# Fitting a nanobody to an acidic patch on an AsnC/Lrp domain-containing protein

How does a binder grip a surface where acidic side chains lie among small hydrophobic ones? Covering the hydrophobic groups is favorable, but a carboxylate that loses its water needs a hydrogen bond or an opposite charge in return. This is the problem posed by a site of helix and loop on a Burkholderiales protein, the transcription regulator AsnC/Lrp ligand binding domain-containing protein.

Target sequence: MITPNKFISFDQSVLAKLPALQIDKKTIGIHDLYMTVSGEFENIDEFIYALDVLYILNEVNVDFDLRTVTYVD

Starting nanobody: EVQLVESGGGLVQPGGSLTLSCAASGFTFSSNGMAWYRQAPGKKRELVAGITDGGSTYYMDSVKGRFTISRDNAKNSVYLQMNSLRAEDTAVYYCARAHYLPSSGEFVVLSWGQGTLVTVSS

A model of the two together, with the target as the first chain:
């Protein structure tokens, strides 16, 4: 039986993983970032969701043409 | 919580040897790269040596042949054997959880230890 709590738990689980996206580098390619932190995420979809949350929160800038992430000071 | 605890620092005479150890916890050690960095007073922190999860090793030029990085996945530990020590090796040495990126040829640090002081002096 599937309940709404499993979906809410997924969102909460991803939010708890946001600190794993913190690295000691100002700018990094999205692919390289995933390869660096992939051990903290179940799959690439979870990583993309977490990155999107940081983008919405203005914690990172994303260059969609260059496929890079830059951390906001 | 990731923890990296360095030990083995101390005072040593030029030409001497020291072994640094780093005990790691809070992550899957065997699937992560590790590195040693050092920072001398007034200088930027610099990579000394790195080791990938697959066992490949990398060294800065000034320590090649003198320093050896190794890991023991059973003990969740990384080591730095430092031989033929020189005054310019004096620094705080930091253990780091670090991923090697072949695309750029550099390590990206995810976590830092607190550091252990190595002083090379007469």

All structures and outcomes here are computed predictions, and none has been confirmed by experiment. Numbering is sequential along each chain rather than by an antibody scheme, and residues belong to the nanobody unless marked as the target's.

The starting design meets the target through its CDR3 loop and framework residue W112. Each mutant is made from the baseline, the best design so far, and compared with it.

## 1. R97N/L101D/S103Y/V108L

Q: In CDR3, R97 forms a salt bridge with target E40, L101 and S103 meet target D32, and V108 rests against target I23 and T36. What does R97N/L101D/S103Y/V108L do?

A: It is expected to reduce affinity, so the baseline stays. No reliable pose emerges, but losing a salt bridge and placing an acid beside target D32 are plausible costs.

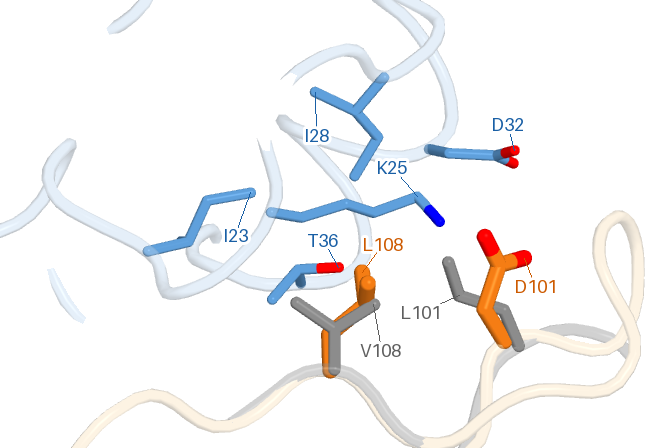
V108L and L101D overlaid on the baseline pose near target I23, D32 and T36, with old side chains gray, new ones orange and target residues blue. Here and below, any dashes link polar atoms that lie close in one sampled model; a bond that most other predictions lack is treated as absent in the text.

## 2. L101W/S103N

Q: L101 lies against target D32, and S103 hydrogen-bonds to it. How does L101W/S103N fare?

A: The pair is predicted to destabilize the complex and is dropped. Its contacts are uncertain. Tryptophan may crowd the helix, or asparagine may present its donor at an unsuitable angle.

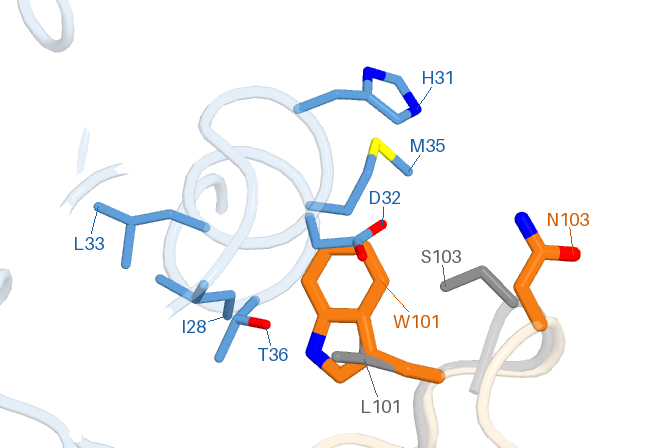
L101W and S103N overlaid on the baseline pose near target H31, D32 and M35.

## 3. D53K

Q: D53, in CDR2, has no consistent contact with the target. What follows when D53K reverses its charge?

A: Affinity is expected to fall, and the starting design remains the baseline. The mutant cannot be placed with confidence, and the contacts offer no explanation.

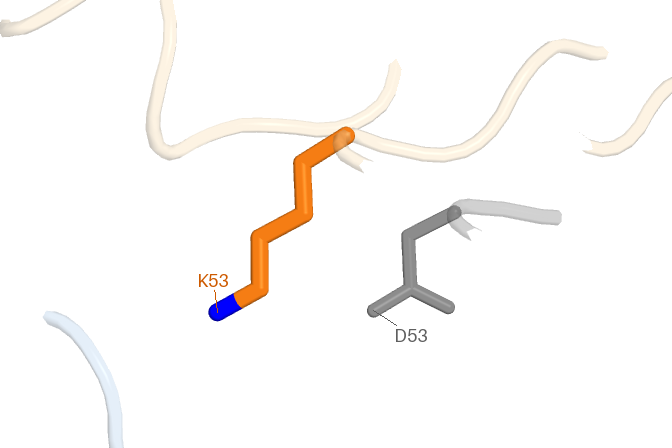
D53K, with no target residue near enough to draw.

## 4. P102E

Q: P102 sits in CDR3 between the residues that meet target D32, but makes no lasting contact itself. What does P102E do?

A: This swap is expected to enhance affinity and joins the baseline. E102 also lacks a steady partner, so direct contact does not explain the gain. Removing proline's ring may let the loop settle differently.

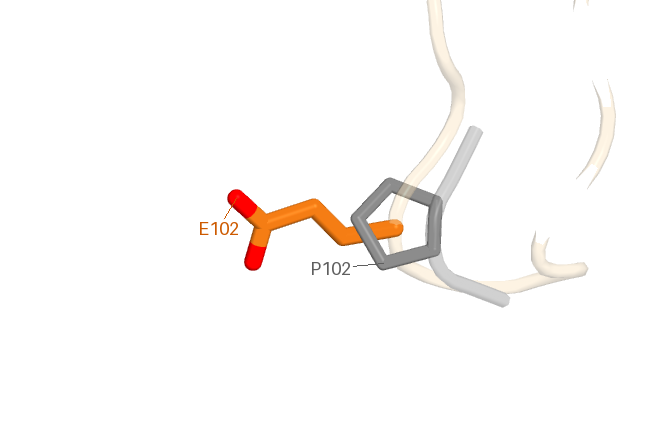
P102E, with no target residue near enough to draw.

## 5. R97K/S103R/V108L/L110D

Q: R97 pairs with target E40, S103 bonds to target D32, and V108 and L110 both touch target T36. What comes of R97K/S103R/V108L/L110D?

A: It is predicted to destabilize the complex greatly and is set aside. Without a dependable pose the cause is unclear, though aspartate at 110 would bring negative charge near target E40.

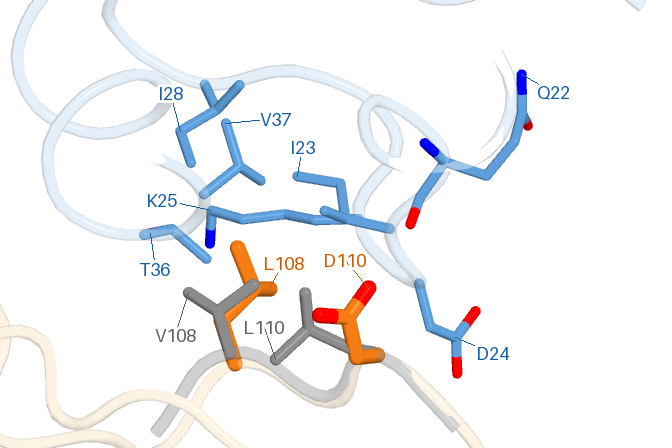
V108L and L110D overlaid on the baseline pose near target I23, T36 and V37.

## 6. H99D/V108F

Q: In the baseline, H99 of CDR3 lies against target M35 and T36 and hydrogen-bonds to the backbone of that methionine. V108 touches target I23 and T36. What about H99D/V108F?

A: A large drop in affinity is expected, so neither swap is kept. The pose is unresolved. Aspartate's side chain cannot normally donate a bond to a backbone carbonyl, and phenylalanine may overfill valine's space.

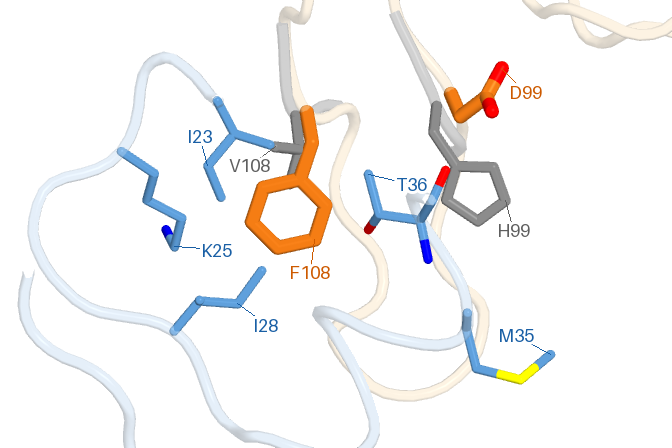
V108F and H99D overlaid on the baseline pose near target I23, M35 and T36.

## 7. R97N/S103R/E106Y/V109Y

Q: R97 and E106 form salt bridges with target E40 and K25, respectively. S103 bonds to target D32, and V109 pairs backbone to backbone with target D24. How does R97N/S103R/E106Y/V109Y fare?

A: It is expected to reduce affinity sharply, and the baseline holds. No trustworthy pose results, but neutral side chains at 97 and 106 cannot form salt bridges, which probably contributes.

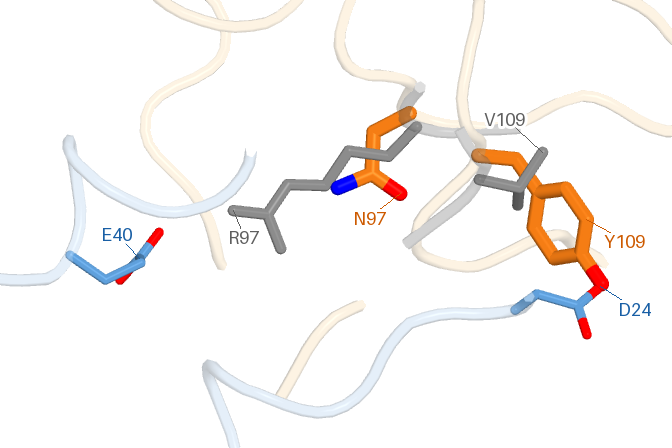
V109Y and R97N overlaid on the baseline pose near target D24 and E40.

## 8. H99V/S103K

Q: H99 contacts target M35 and T36, while S103 bonds to target D32. What is the effect of H99V/S103K?

A: The complex is predicted to be strongly destabilized, and the mutant is discarded with its contacts unknown. Valine cannot supply histidine's hydrogen bond, and any attraction between lysine and target D32 apparently fails to compensate.

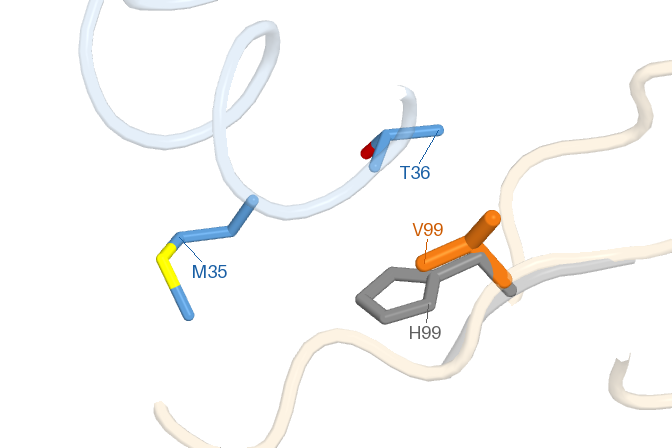
H99V overlaid on the baseline pose near target M35 and T36.

## 9. R97Q/H99F/L101N/S103R

Q: R97, H99, L101 and S103 together cover the target's helical residues D32, M35, T36 and E40. What happens with R97Q/H99F/L101N/S103R?

A: Expected affinity falls steeply, leaving the baseline unchanged. The pose is uncertain. Giving up a charge at 97, a hydrogen-bonding ring at 99 and a hydrophobic side chain at 101 could each matter.

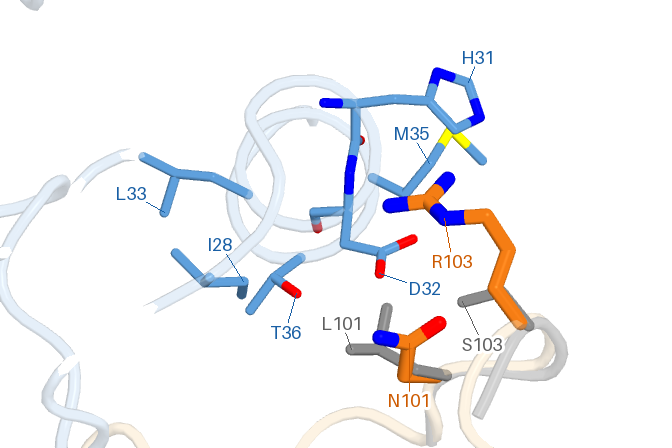
S103R and L101N overlaid on the baseline pose near target D32, M35 and T36.

## 10. Y58E/S104T/G105D/L110I

Q: Y58 in CDR2 and S104 and G105 in CDR3 have no regular target partners, whereas L110 leans on target T36. What does Y58E/S104T/G105D/L110I do?

A: It is predicted to destabilize the complex and is not retained. No clear pose shows why. Replacing glycine may restrict the loop, or isoleucine's branching may fit less well.

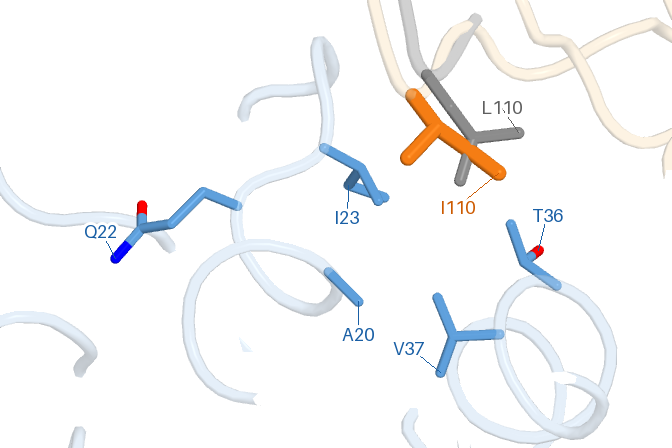
L110I near target A20, I23, T36 and V37.

## 11. D53K/L110R

Q: D53 has no steady target contact, and L110 touches only target T36. How does D53K/L110R fare?

A: It is expected to enhance affinity greatly, and both swaps enter the baseline. R110 lies along target T36 and V37, hydrogen-bonds to the backbone of target A20 and forms a salt bridge with target E40. Arginine suits such a mixed surface, with a hydrocarbon stem for packing and a charged tip for polar partners. It is the likelier source of the gain, since K53 finds no partner and was unfavorable alone, although L110R is not tested separately.

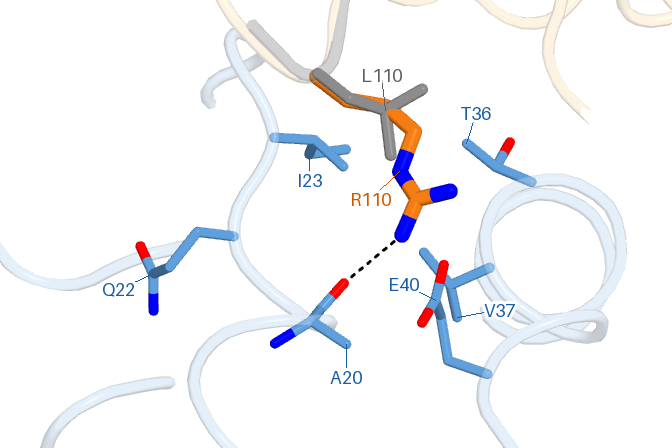
L110R near target A20, T36, V37 and E40.

## 12. L101D/V109T

Q: L101 touches target D32, while V109 rests against target D24 and bonds to its backbone. What follows from L101D/V109T?

A: The pair is predicted to destabilize the complex severely and is dropped. The new contacts cannot be assigned. Threonine could keep a backbone bond, so repulsion between D101 and target D32 is the simpler guess.

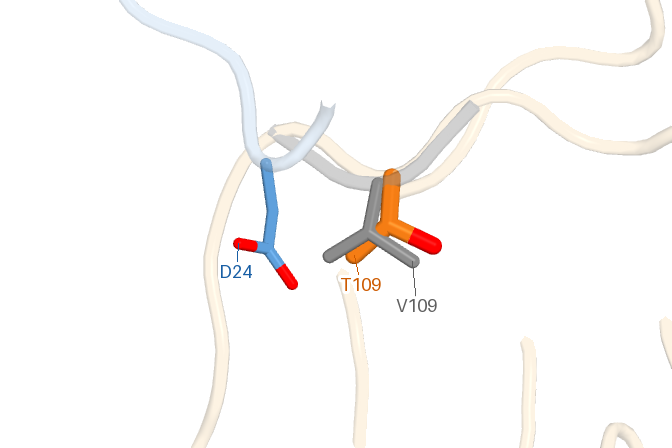
V109T overlaid on the baseline pose near target D24.

## 13. L101I

Q: L101 sits against target D32. What happens when L101I moves the side chain's branch closer to the backbone?

A: This swap is expected to reduce affinity sharply, so leucine stays. I101 still touches target D32, but H99 loses its bond to the backbone of target M35, S103 its bond to target D32, and V108 its contact with target T36. The shape at 101 appears to position much of the loop.

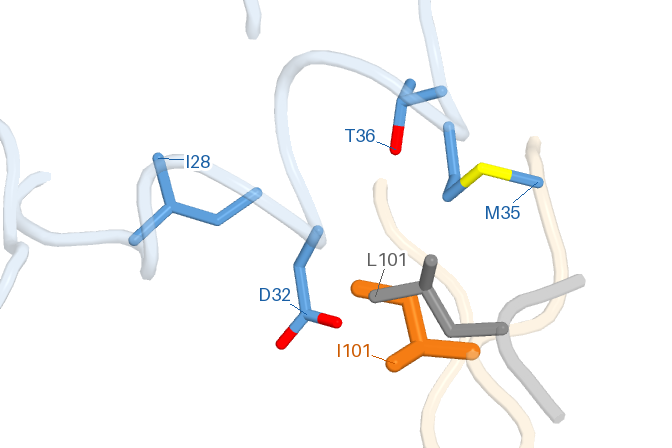
L101I near target I28, D32, M35 and T36.

## 14. V109K/R110M

Q: V109 meets target D24, and R110 reaches target A20, T36, V37 and E40. What does V109K/R110M do?

A: Strong destabilization of the complex is predicted, and the baseline stands. There is no reliable pose. Methionine could imitate arginine's stem but not its charged tip, and lysine at 109 may carry its own cost.

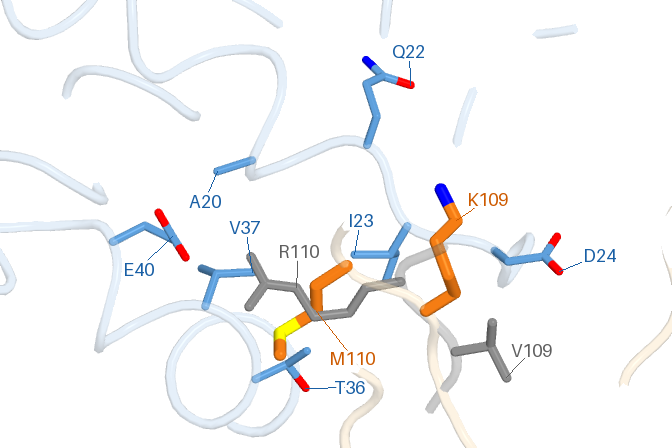
R110M and V109K near target A20, D24, T36 and E40.

## 15. K53D/E102P/G105D/R110I

Q: K53, E102 and G105 lack steady contacts, while R110 spans from target A20 to target E40. What comes of K53D/E102P/G105D/R110I?

A: It is expected to reduce affinity greatly and is rejected. The pose is uncertain, but isoleucine cannot make arginine's polar contacts, and restoring P102 undoes an earlier gain. Both may contribute.

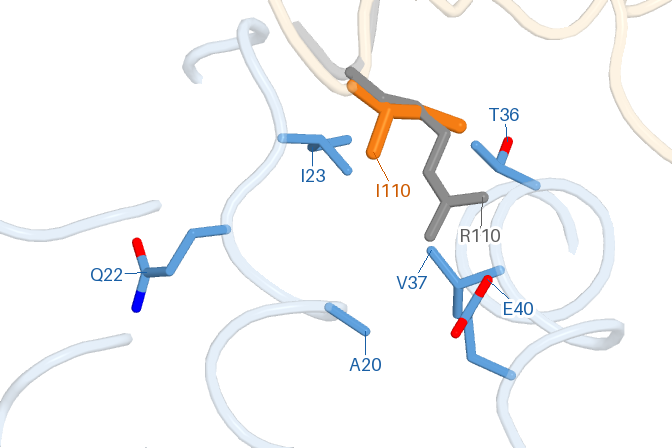
R110I near target A20, T36, V37 and E40.

## 16. K53D/Y58E/S103H/F107W

Q: S103 hydrogen-bonds to target D32, whereas K53, Y58 and the CDR3 residue F107 make no lasting contact. How does K53D/Y58E/S103H/F107W fare?

A: It is predicted to stabilize the complex and becomes the baseline. H103 keeps the hydrogen bond and also lies against target D32, while D53, E58 and W107 have no steady partners. The added packing may help, but no single swap can be credited. Lysine at 53 is evidently dispensable here.

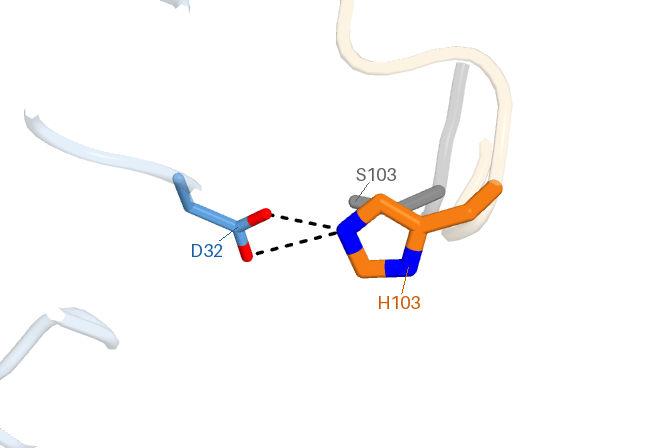
S103H beside target D32.

## 17. R97N/H103M

Q: R97 pairs with target E40, and H103 both touches and bonds to target D32. What is the effect of R97N/H103M?

A: A large reduction in affinity is expected, so the baseline is kept. Neither new residue holds a target contact, and R110 loses its bond to the backbone of target T36 and its packing against target V37. These interactions seem to support one another.

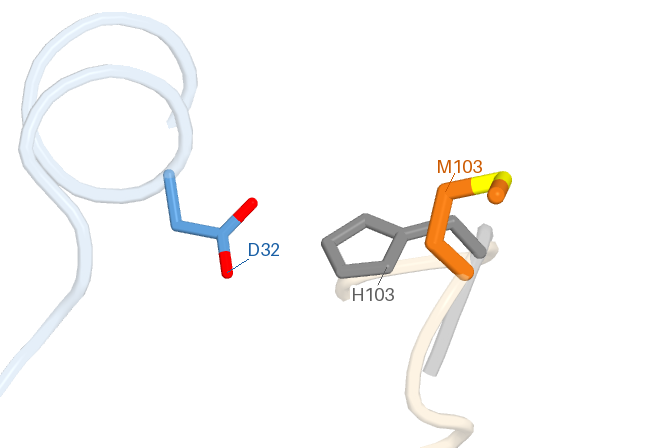
H103M beside target D32.

## 18. H99G/R110N

Q: H99 engages target M35 and T36. R110 bonds to the backbone of target A20 and T36 and pairs with target E40. What does H99G/R110N do?

A: It is predicted to destabilize the complex greatly and is discarded. G99 and N110 only graze the target, and V109 stops packing against target D24. The nanobody's N32 and the backbone of its T28 gain hydrogen bonds to target E40, and L101 reaches target T36. These additions apparently cannot replace the longer side chains.

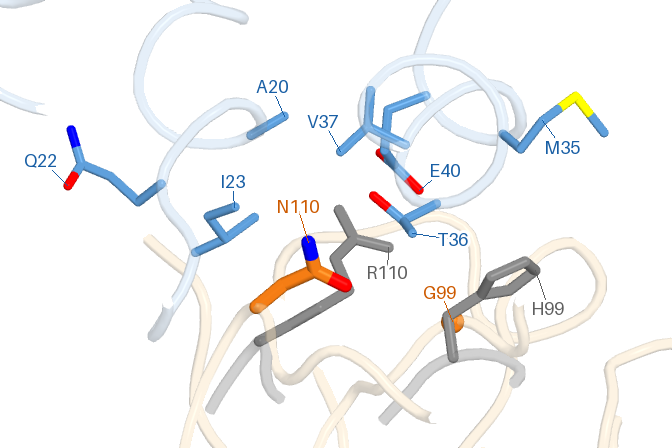
R110N and H99G near target A20, M35, T36 and E40.

## 19. E106Y/R110K

Q: E106 forms a salt bridge with target K25, and R110 combines its bridge to target E40 with bonds to the target backbone. What about E106Y/R110K?

A: The pair is expected to reduce affinity steeply and is not adopted. No dependable pose emerges. Lysine keeps the charge but lacks arginine's broad, flat array of donors, and tyrosine gives up the charge at 106. Either could be responsible.

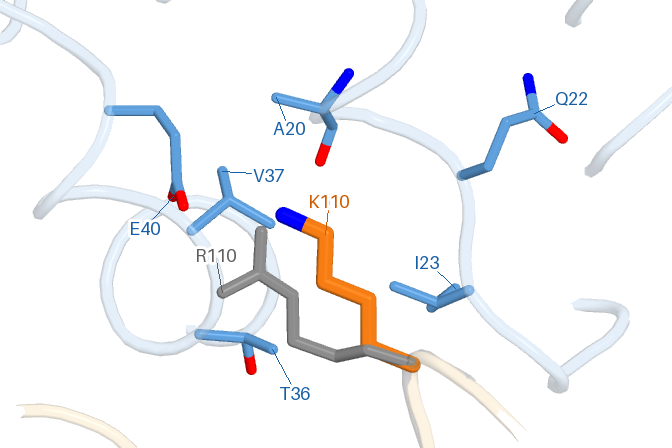
R110K overlaid on the baseline pose near target A20, T36, V37 and E40.

## The resulting design

Mutant 16 is the best overall. It carries Y58E/P102E/S103H/F107W/L110R and is predicted to form a far more stable complex than the starting nanobody.

Final sequence: EVQLVESGGGLVQPGGSLTLSCAASGFTFSSNGMAWYRQAPGKKRELVAGITDGGSTEYMDSVKGRFTISRDNAKNSVYLQMNSLRAEDTAVYYCARAHYLEHSGEWVVRSWGQGTLVTVSS

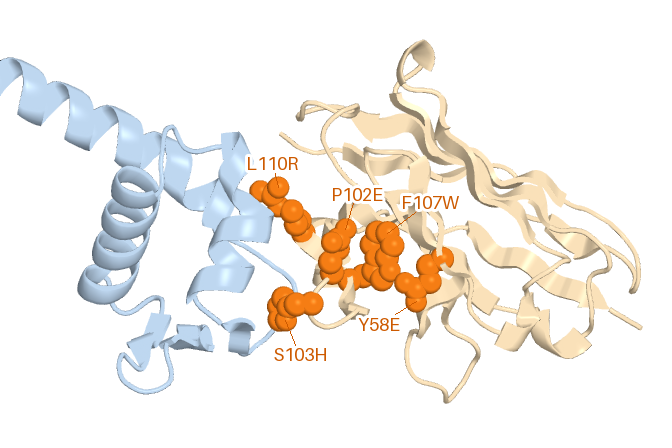
The final complex, with the target pale blue, the nanobody pale orange and side chains that differ from the start as orange spheres.

## What this target wants

The predictions favor a CDR3 that combines packing with polar bonds. At 110 they favor arginine, which covers target T36 and V37 while reaching target E40 and the target backbone. They also favor histidine at 99 against target M35 and T36, and a hydrogen-bond donor that fits target D32 at 103, histidine in the best design. R97 and E106 supply opposite charges for target E40 and K25.

Leucine is preferred at 101, and valine at 108 fits against target I23, I28 and T36. The V109 backbone and W112 both hydrogen-bond to target D24. At 102, glutamate is favored over proline despite making no steady contact.

The predictions disfavor isoleucine at 101, conservative as it looks. They also disfavor mutants that put acids at 99, 101 or 110, enlarge V108, or replace R97, H99, E106 or R110, although those warnings rest on swaps made in combination.